# Shaping an antibody interface on a YdhG-like protein

The target is a YdhG-like domain-containing protein from Bacteroidota, possibly one domain of a longer chain.

Target sequence: MSKSTDSNSIAIDKYLESLPEQQRIALEKLRQTIKEIVPEAQEVISYQMPAYKYHGMLVGFAAFKNHCSFFPWNSKTVEQFKEELKDFSLSKGTIRFTPEKPIPEALLKKIIEARMNDNLSKSKNS

Starting antibody Fv: VH: QVHLQQSGAELLRPGTSVKMSCKASGYTFTDYVIGWTKQRPGHGLEWIGDIIIEDGIINYNEKFKGKATLTADKSSSTAYMQFSSLTSEDSAIYYCARKPFYVDDDDEYIYWGQGTSVTVSS VL: DIILTQDELSNPVTSGESVSISCRSSKSLDDPMGLTELNWFLQRPGQSPQLLIYLVSNRASGVSDRFSGSGSGTDFTLEISRVKAEDVGVYYCQQTTQTPPTFGGGTKLEIK

Backbone model:
Amino acid sequence: MSKSTDSNSIAIDKYLESLPEQQRIALEKLRQTIKEIVPEAQEVISYQMPAYKYHGMLVGFAAFKNHCSFFPWNSKTVEQFKEELKDFSLSKGTIRFTPEKPIPEALLKKIIEARMNDNLSKSKNS
Amino acid sequence: QVHLQQSGAELLRPGTSVKMSCKASGYTFTDYVIGWTKQRPGHGLEWIGDIIIEDGIINYNEKFKGKATLTADKSSSTAYMQFSSLTSEDSAIYYCARKPFYVDDDDEYIYWGQGTSVTVSS
Amino acid sequence: DIILTQDELSNPVTSGESVSISCRSSKSLDDPMGLTELNWFLQRPGQSPQLLIYLVSNRASGVSDRFSGSGSGTDFTLEISRVKAEDVGVYYCQQTTQTPPTFGGGTKLEIK
């Protein structure tokens, strides 16, 4: 494993360690879920947020003062799942949640798999 | 039509500060990133920083940390950059640019403002 | 920081000719799980920069098919066919693959 890959994972460790306990626990679980779904994804820091590359930018997450955000990085993906996400606060490419009301793991899997397919489709055509 | 209108030229004294503006129109301001770039004659182009408008997250070039302050006002669709402790090396043209944020922003097209000329007289 | 080096064109270009502009990166811009984010901009005299090419080879909306980009690793090229008077200006490559984003020093195109 290269030192640069380890560097990014260490930076994400430090990001998570800096958070209030409830957010840290919720985002550590989200990080683990992403790694289980896409073990080949590269962990990076992007826009000072934990993020994942898989044939391009895949997903990311961040903590804010009063909520957490999950970034599918694709506006059409949020649109696609808006019925299943009706109880969450949304913006164009952001799903907001809290430690008390996380995004269900089955839904996360569907969203992440949709993003993987989008990236593979674009990589093949470029 | 996407348009970025920057504030007018500034003539300033060393040691002062300046706050320049970049007013966006023709698109949803909160959906994109505004980036700032410095151009000095003979020195090319230098990235200063980006602000993610929706979330207020700011990434600075290390060279400009403590020097530049990026802010935005969602209600007026305006991004701002403030430079402090001005010196003659800060004399430049400063551009704002709208940058895609999401991977399905298919254009990958960057729209630039017309630039703000800053002159710091000794 | 990634340094992008652009060579100068040795002479003004004759209208109607083709020209190649090079951009060399101090580190490979290949990204196994990402995309190669190498862009090209034109700055015409007295104007702000204009995006021509993104992700090595994709033309921005409204950009003439006379412009094409190519390359990988550390070596990238912008090709301009049938050069016109409106193509005069300074061409900059830019990488955004790694932070901080950096620009090349620019290549000035003049027509004789």
């Amino acid at each position: 494993m290269s030192k640069s890959t380890d560097s990014n994972s260490i930076a994400i460790d430090k990001y998570l360690e800096s958070l209030p306990e409830q957010q840290r626990i919720a985002l550590e679980k989200l990080r683990q879920t992403i790694k289980e779904i896409v073990p080949e994804a590269q962990e990076v820091i992007s826009y000072q947020m934990p993020a994942y590359k898989y044939h391009g930018m895949l997903v990311g997450f961040a903590a804010f003062k009063n909520h957490c955000s999950f970034f599918p990085w694709n506006s059409k993906t949020v649109e696609q799942f808006k019925e299943e996400l009706k109880d969450f606060s949304l913006s164009k490419g952001t799903i907001r949640f809290t430690p008390e009301k996380p995004i269900p793991e089955a839904l996360l899997k569907k969203i992440i798999e949709a993003r993987m397919n989008d990236n593979l489709s674009k990589s093949k055509n470029s | 039509q996407v348009h970025l209108q920057q504030s007018g030229a500034e003539l300033l004294r060393p040691g002062t500060s300046v706050k320049m503006s970049c007013k966006a129109s023709g698109y949803t301001f909160t959906d994109y990133v505004i980036g700032w770039t410095k151009q000095r004659p003979g020195h090319g182009l230098e990235w200063i920083g980006d602000i993610i408008i929706e979330d207020g997250i700011i990434n600075y070039n290390e060279k400009f940390k403590g020097k530049a302050t990026l802010t935005a006002d969602k209600s007026s669709s305006t991004a701002y950059m403030q430079f402090s402790s001005l010196t003659s090396e800060d004399s430049a043209i400063y551009y704002c640019a709208r940058k895609p944020f999401y991977v399905d922003d298919d254009d990958e097209y960057i729209y630039w403002g017309q630039g703000t000329s800053v002159t710091v007289s000794s | 920081d990634i340094i992008l080096t652009q060579d100068e064109l040795s002479n003004p270009v004759t209208s109607g000719e083709s020209v190649s502009i090079s951009c060399r990166s101090s580190k490979s811009l290949d990204d196994p799980m990402g995309l190669t984010e190498l862009n090209w901009f034109l700055q015409r005299p007295g104007q702000s920069p204009q995006l021509l090419i993104y992700l090595v080879s994709n033309r921005a909306s409204g950009v003439s098919d006379r412009f094409s980009g190519s390359g990988s690793g550390t070596d990238f090229t912008l090709e301009i066919s049938r050069v016109k008077a409106e193509d005069v200006g300074v061409y900059y490559c830019q990488q955004t693959t790694q932070t901080p984003p950096t620009f090349g020093g620019g290549t000035k195109l003049e027509i004789k």

The site spans loops, strands and helices. Its nonpolar side chains include Tyr47, Met49, Phe64, Phe71 and Trp73, and its positive ones include Lys53, Lys92, Arg96 and Lys122.

All structures and binding effects here come from computation, not experiment. The prefixes H: and L: mark the binder's heavy and light chains, each numbered sequentially; target residues have no prefix. Each variant is built on and compared with the template, the best design so far.

## CDR-H2, CDR-H3 and the aromatic surface

H:Glu54Tyr + H:Asp104Leu + H:Asp106Tyr is predicted to bind far worse. In the template, H:Glu54 forms a salt bridge with Arg96, H:Asp104 hydrogen-bonds to Ser75 and the Lys76 backbone, and H:Asp106 has no stable partner. The variant cannot be placed reliably, so blaming the lost carboxylates is only an inference.

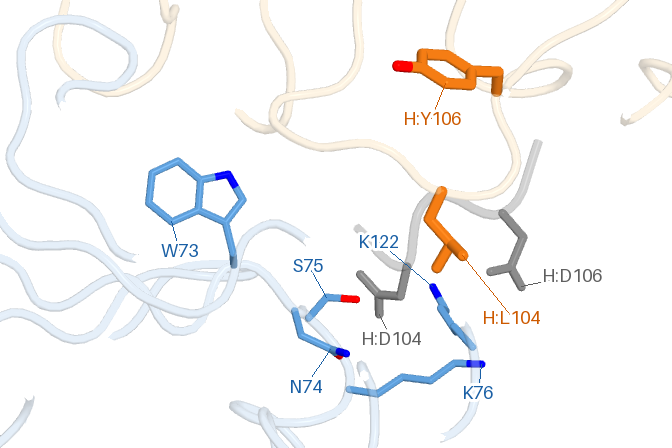
H:Asp104Leu + H:Asp106Tyr is overlaid on the earlier pose near Ser75 and Lys76, with old side chains gray, new ones orange and the target blue. Each close-up shows one of several predicted models, with close polar atoms joined by dashes; the description keeps to bonds found in a majority of the models.

H:Asp55Leu + H:Tyr102Trp is computed to be strongly favorable and becomes the template. H:Asp55 touched only Phe64, whereas leucine also reaches Met49 and Phe71, plausibly a better match for this oily patch than a charge. The tryptophan keeps the tyrosine's contacts with Trp73, Lys92 and Gly93 and adds Phe71. Either substitution could contribute.

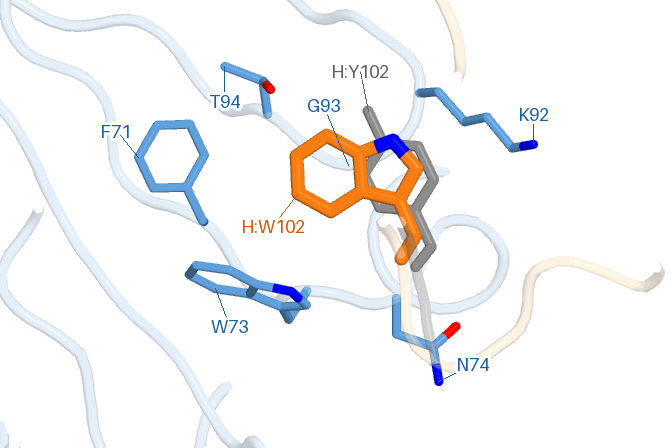
H:Tyr102Trp is shown with Phe71, Trp73, Lys92 and Gly93.

H:Trp102Tyr + L:Asp31Glu is predicted to bind better, and both substitutions carry forward. The restored tyrosine gives up Phe71 but hydrogen-bonds to Thr94, while L:Glu31 preserves the salt bridge with Lys53. Since the tryptophan proves dispensable, H:Leu55 looks the likelier source of the earlier gain.

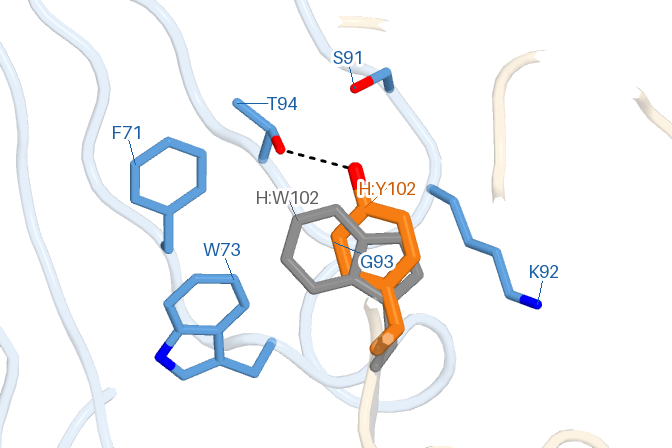
H:Trp102Tyr is shown with Trp73, Lys92, Gly93 and Thr94.

H:Leu55Ile + H:Ile57Val + L:Met33Asn is computed to be unfavorable. H:Ile55 loses Phe71, and H:Val57 shifts from Met49 and Phe64 to Tyr47 and Gln48. L:Asn33 retains its backbone hydrogen bonds but no longer rests against Tyr54. Thinner nonpolar packing may explain the decline.

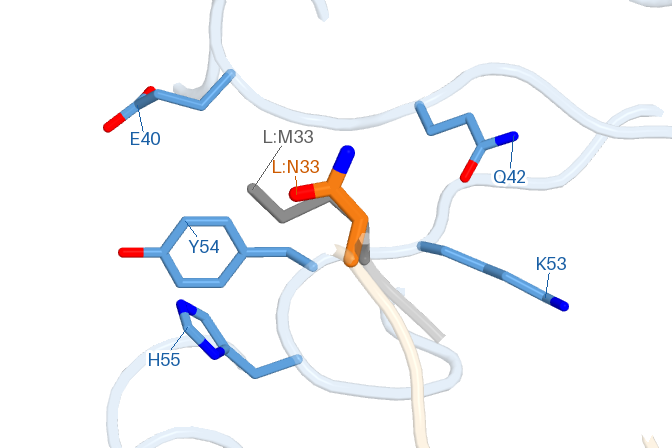
L:Met33Asn is shown with Gln42, Lys53 and Tyr54.

With H:Ile57Val + H:Glu108Tyr, predicted binding is essentially unchanged, and the template stays. The shorter valine keeps Phe64 but loses Met49, and H:108 makes no lasting contact as either residue. This suggests that the valine was not the main problem in the preceding variant.

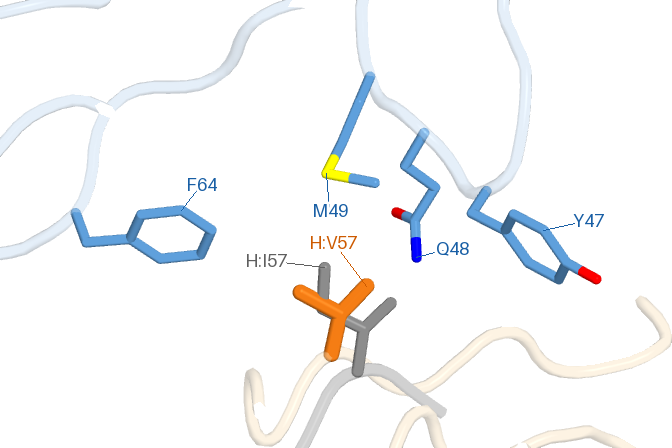
H:Ile57Val is shown with Met49 and Phe64.

H:Leu55Ile + H:Lys99Gly + L:Leu35Glu is predicted to bind worse. Again H:Ile55 misses Phe71, perhaps because isoleucine branches closer to the backbone than leucine does. L:Glu35 still lies against Gly56, now bringing a charge there, and H:99 has no steady partner before or after.

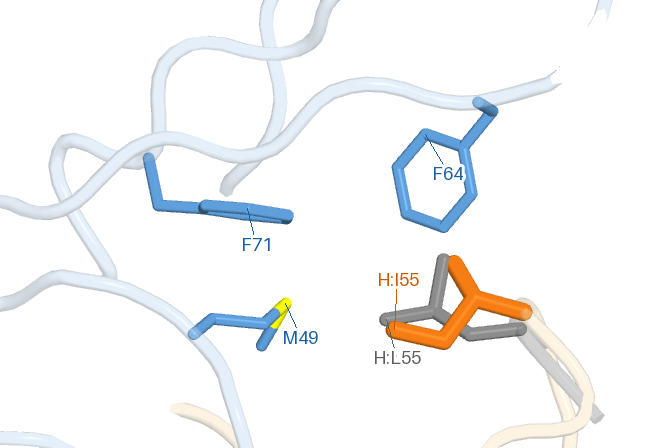
H:Leu55Ile is shown with Met49, Phe64 and Phe71.

For H:Leu55Ile + H:Pro100Leu + H:Asp107Tyr, the computed effect is strongly unfavorable. Phe71 is lost once more, and replacing H:Asp107 removes a salt bridge with Lys92. H:100 only grazes Tyr47 either way, but the proline may brace CDR-H3, whose links to Lys122 also disappear.

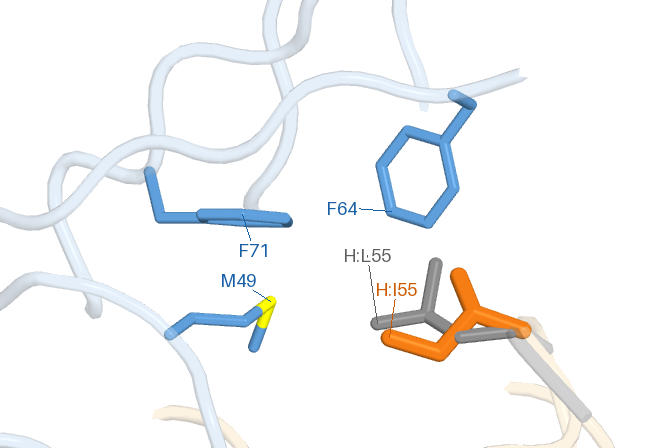
H:Leu55Ile is shown beside Met49, Phe64 and Phe71.

## CDR-L1 and the heavy-chain loops

H:Asp104His + L:Met33Leu is predicted to bind much worse. The histidine abandons the aspartate's hydrogen bonds with Ser75 for Arg115 and Asn119. L:Leu33 keeps the backbone bonds to Tyr54, His55 and Gly56, but its packing slips from Lys53 and Tyr54 toward Ala41. The new partners apparently do not make up for the old.

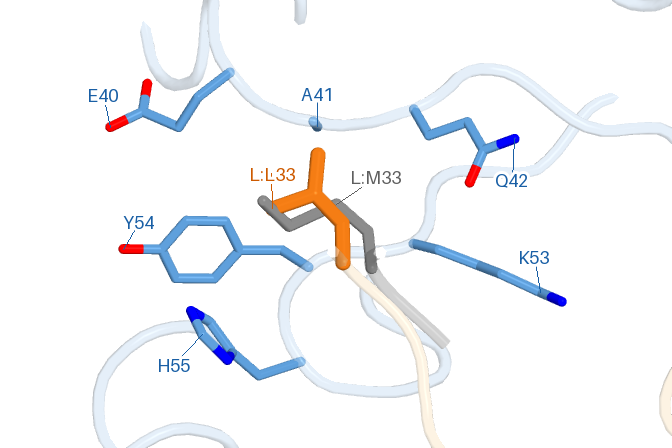
L:Met33Leu is shown with Ala41, Gln42, Lys53 and Tyr54.

H:Ile52Val + H:Glu108Tyr + L:Pro32Thr is computed to be favorable and becomes the template. H:Val52 sits against Tyr47 as isoleucine did, and the other two positions remain without steady contacts. However, L:Met33 and L:Leu35 now touch His55. Removing the neighboring proline may let CDR-L1 settle closer, although no variant isolates that effect.

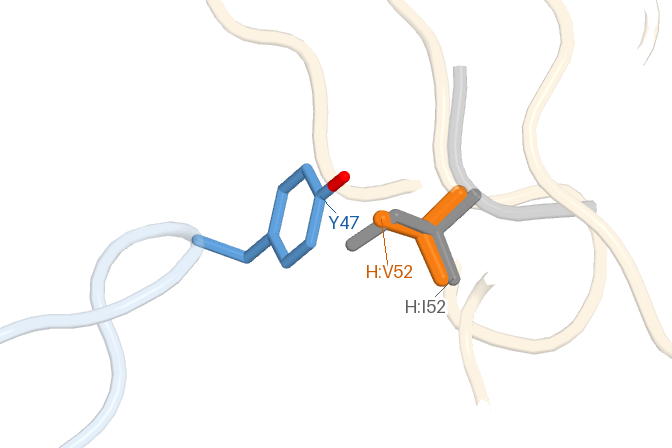
H:Ile52Val is shown with Tyr47.

H:Tyr32Ile + H:Ile57Phe is predicted to bind far worse. H:Tyr32 only brushed Lys92, and isoleucine has no stable contact. H:Phe57 keeps Met49 but trades Tyr47 and Gln48 for Ala62 and Phe64. The ring may crowd CDR-H2, since H:Leu55 loses Phe64 and H:Glu54 loses its salt bridge with Arg96.

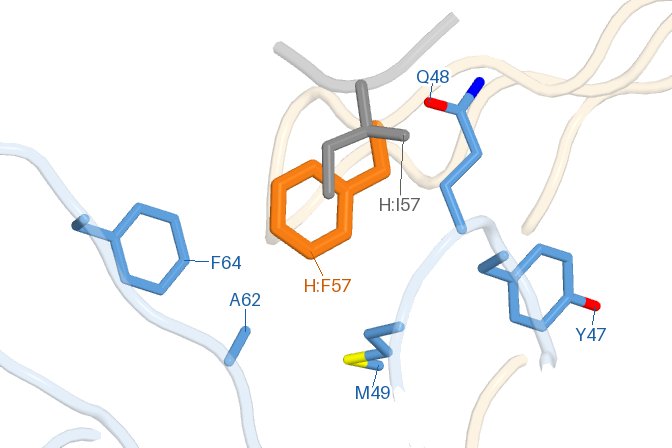
H:Ile57Phe is shown with Tyr47, Gln48, Met49, Ala62 and Phe64.

## Around Trp73 and Tyr47

The combination H:Tyr102Leu + H:Val103Ala + H:Asp107Val is computed to be unfavorable. H:Leu102 still meets Trp73 and Lys92 but loses Gly93 and has no hydroxyl for Thr94. H:Ala103 preserves the backbone bond to Trp73, while H:Val107 cannot pair with Lys92. The losses at H:102 and H:107 are the likelier causes.

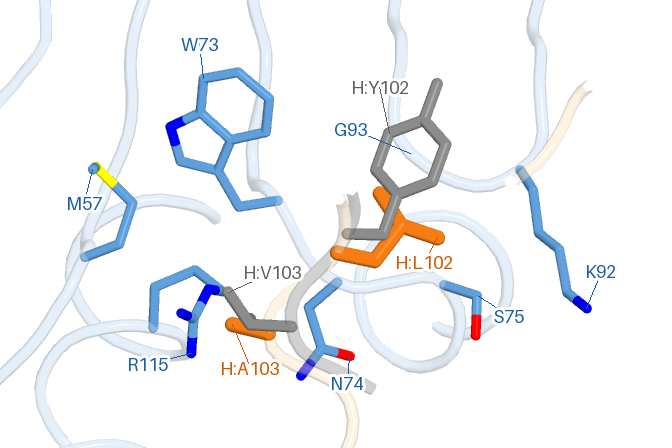
H:Tyr102Leu + H:Val103Ala is shown with Trp73, Lys92 and Gly93.

Predicted binding is much worse with H:Asp105Glu + L:Gly34Asn + L:Gln98Glu. Despite keeping its charge, H:Glu105 loses the salt bridge with Lys122 and merely skims Ser75. L:Asn34 presses on Lys53 where glycine hardly touched, and L:Leu35 comes away from His55 and Gly56, suggesting little room for a side chain at L:34. L:98 has no steady contact in either form.

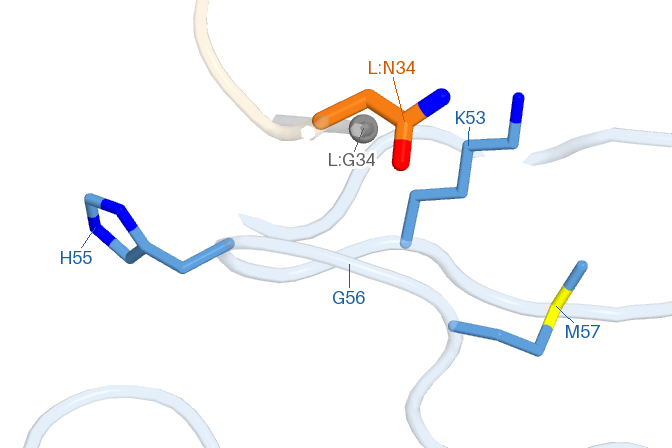
L:Gly34Asn is shown with Lys53, His55 and Gly56.

H:Tyr102Gln + L:Thr99Tyr is predicted to bind worse. The glutamine stays on Trp73 but turns toward Met57, leaving Lys92, Gly93 and Thr94, and H:Val103 loses its hold on Trp73. L:99 gains no partner. The ring at H:102 may therefore help position its neighbor.

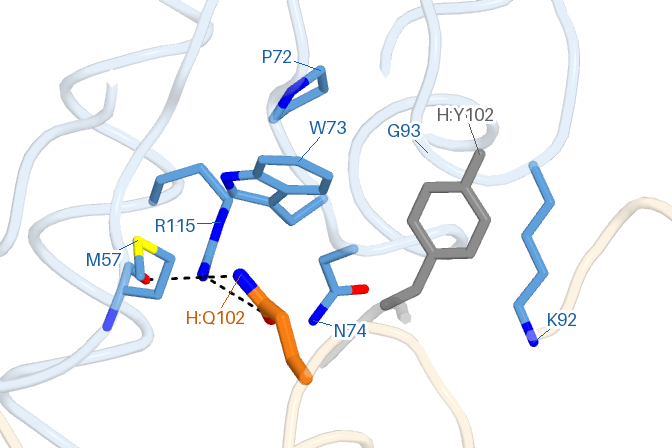
H:Tyr102Gln is shown with Met57, Trp73, Lys92 and Gly93.

H:Ile57Leu + H:Phe101Tyr + L:Gln98Leu is computed to be very unfavorable. H:Leu57 retains only Met49, and L:98 still lacks a partner. H:Phe101 packed against Tyr47, Met49 and Trp73; tyrosine packs only against Trp73, with a backbone bond to Tyr47. Its hydroxyl may fit poorly in this nonpolar space, and H:Tyr102 also leaves Lys92, Gly93 and Thr94.

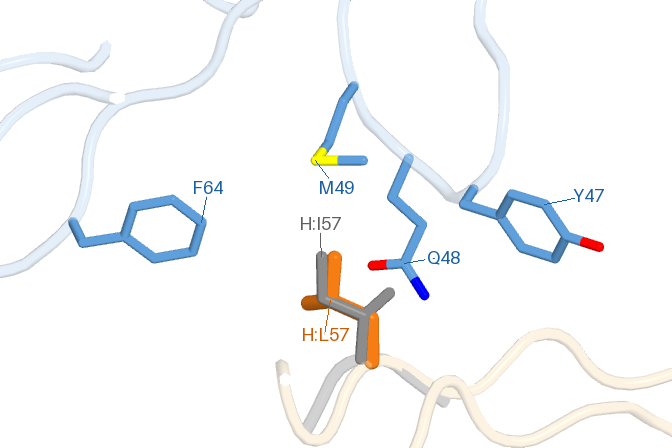
H:Ile57Leu is shown with Tyr47, Gln48 and Met49.

H:Asn59Leu + H:Val103Asp is computed to be about neutral and is not adopted. H:Leu59 exchanges a hydrogen bond with Gln48 for packing on Tyr47 and Gln48. H:Asp103 keeps the backbone bond to Trp73 and adds a salt bridge with Arg115. The cost of stripping water from a charge may cancel that gain.

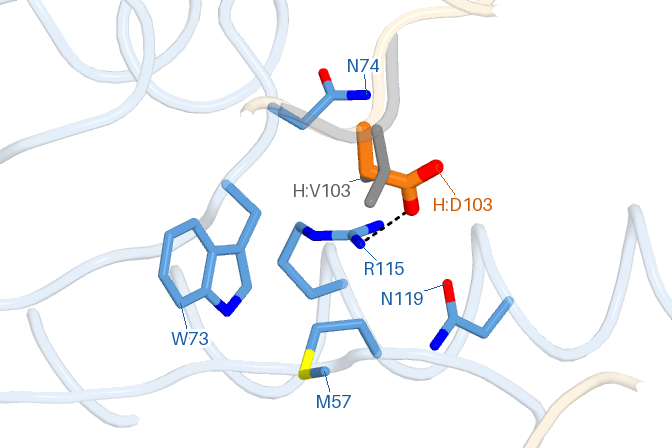
H:Val103Asp is shown with Trp73, Asn74 and Arg115.

H:Tyr32Glu + H:Asp50Tyr + H:Val52Leu is predicted to bind far worse. H:Glu32 does not engage Lys92, which the tyrosine grazed. H:Tyr50 packs against Tyr47, which aspartate scarcely reached, and the larger H:Leu52 stays there too. The added bulk may distort the fit, as hydrogen bonds to Gln48 and Thr94 vanish elsewhere.

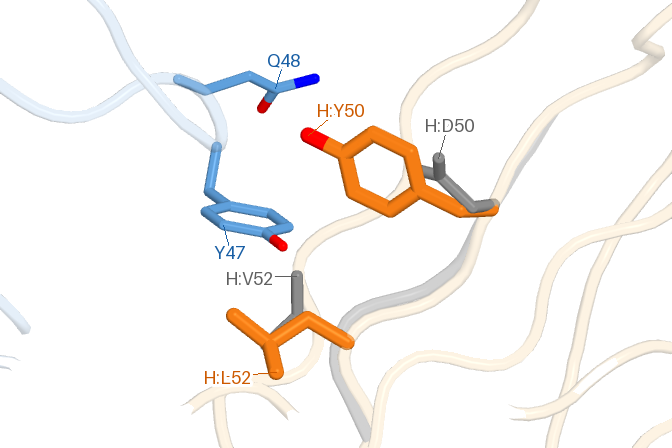
H:Val52Leu + H:Asp50Tyr is shown with Tyr47 and Gln48.

H:Tyr102Gly + H:Asp105Gly is computed to be unfavorable. Only a faint touch on Trp73 remains of the tyrosine's contacts, and the salt bridge from H:105 to Lys122 is gone. H:Asp107 also releases Lys92, perhaps because the glycines loosen the loop.

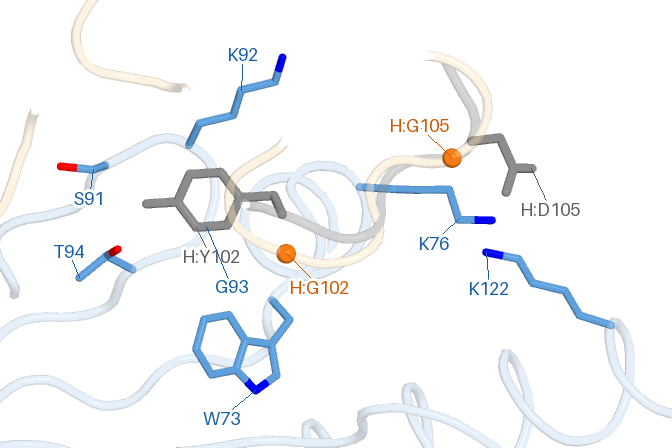
H:Tyr102Gly + H:Asp105Gly is shown with Trp73, Lys92, Thr94 and Lys122.

## The whole interface

The best design differs from the start by H:Ile52Val + H:Asp55Leu + H:Glu108Tyr + L:Asp31Glu + L:Pro32Thr. It is predicted to bind far better, with a confidently modelled interface.

Its sequence: VH: QVHLQQSGAELLRPGTSVKMSCKASGYTFTDYVIGWTKQRPGHGLEWIGDIVIELGIINYNEKFKGKATLTADKSSSTAYMQFSSLTSEDSAIYYCARKPFYVDDDDYYIYWGQGTSVTVSS VL: DIILTQDELSNPVTSGESVSISCRSSKSLDETMGLTELNWFLQRPGQSPQLLIYLVSNRASGVSDRFSGSGSGTDFTLEISRVKAEDVGVYYCQQTTQTPPTFGGGTKLEIK

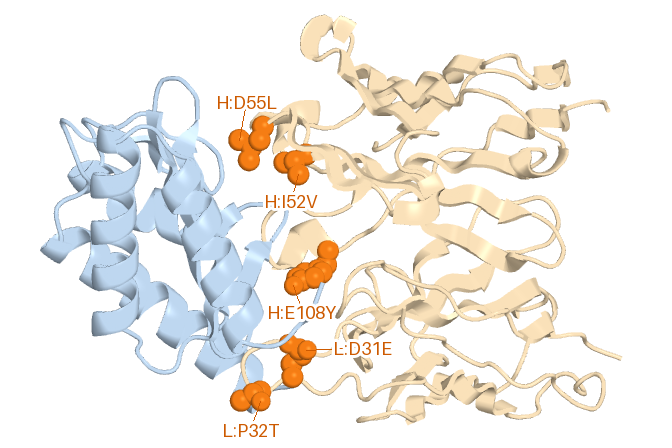
The final complex has the target in pale blue, the binder in pale orange and side chains that differ from the start as orange spheres.

Because substitutions come in groups, preferences at single positions are inferences. The predictions favor a nonpolar center: leucine at H:55 for Met49, Phe64 and Phe71, compact branched side chains at H:52 and H:57 near Tyr47, and phenylalanine at H:101. H:102 does best with an aromatic ring against Trp73, Lys92 and Gly93, while H:103 bonds through its backbone and appears more tolerant.

Around that center, they favor acids at H:54 for Arg96, H:105 for Lys122, H:107 for Lys92 and L:31 for Lys53, with aspartate at H:104 for Ser75. Methionine at L:33, glycine at L:34 and leucine at L:35 suit the stretch from Lys53 to Gly56. The changes to avoid, on these predictions, are isoleucine at H:55, extra bulk at H:50, H:52, H:57 or L:34, loss of the ring at H:102, and removal of the paired acids.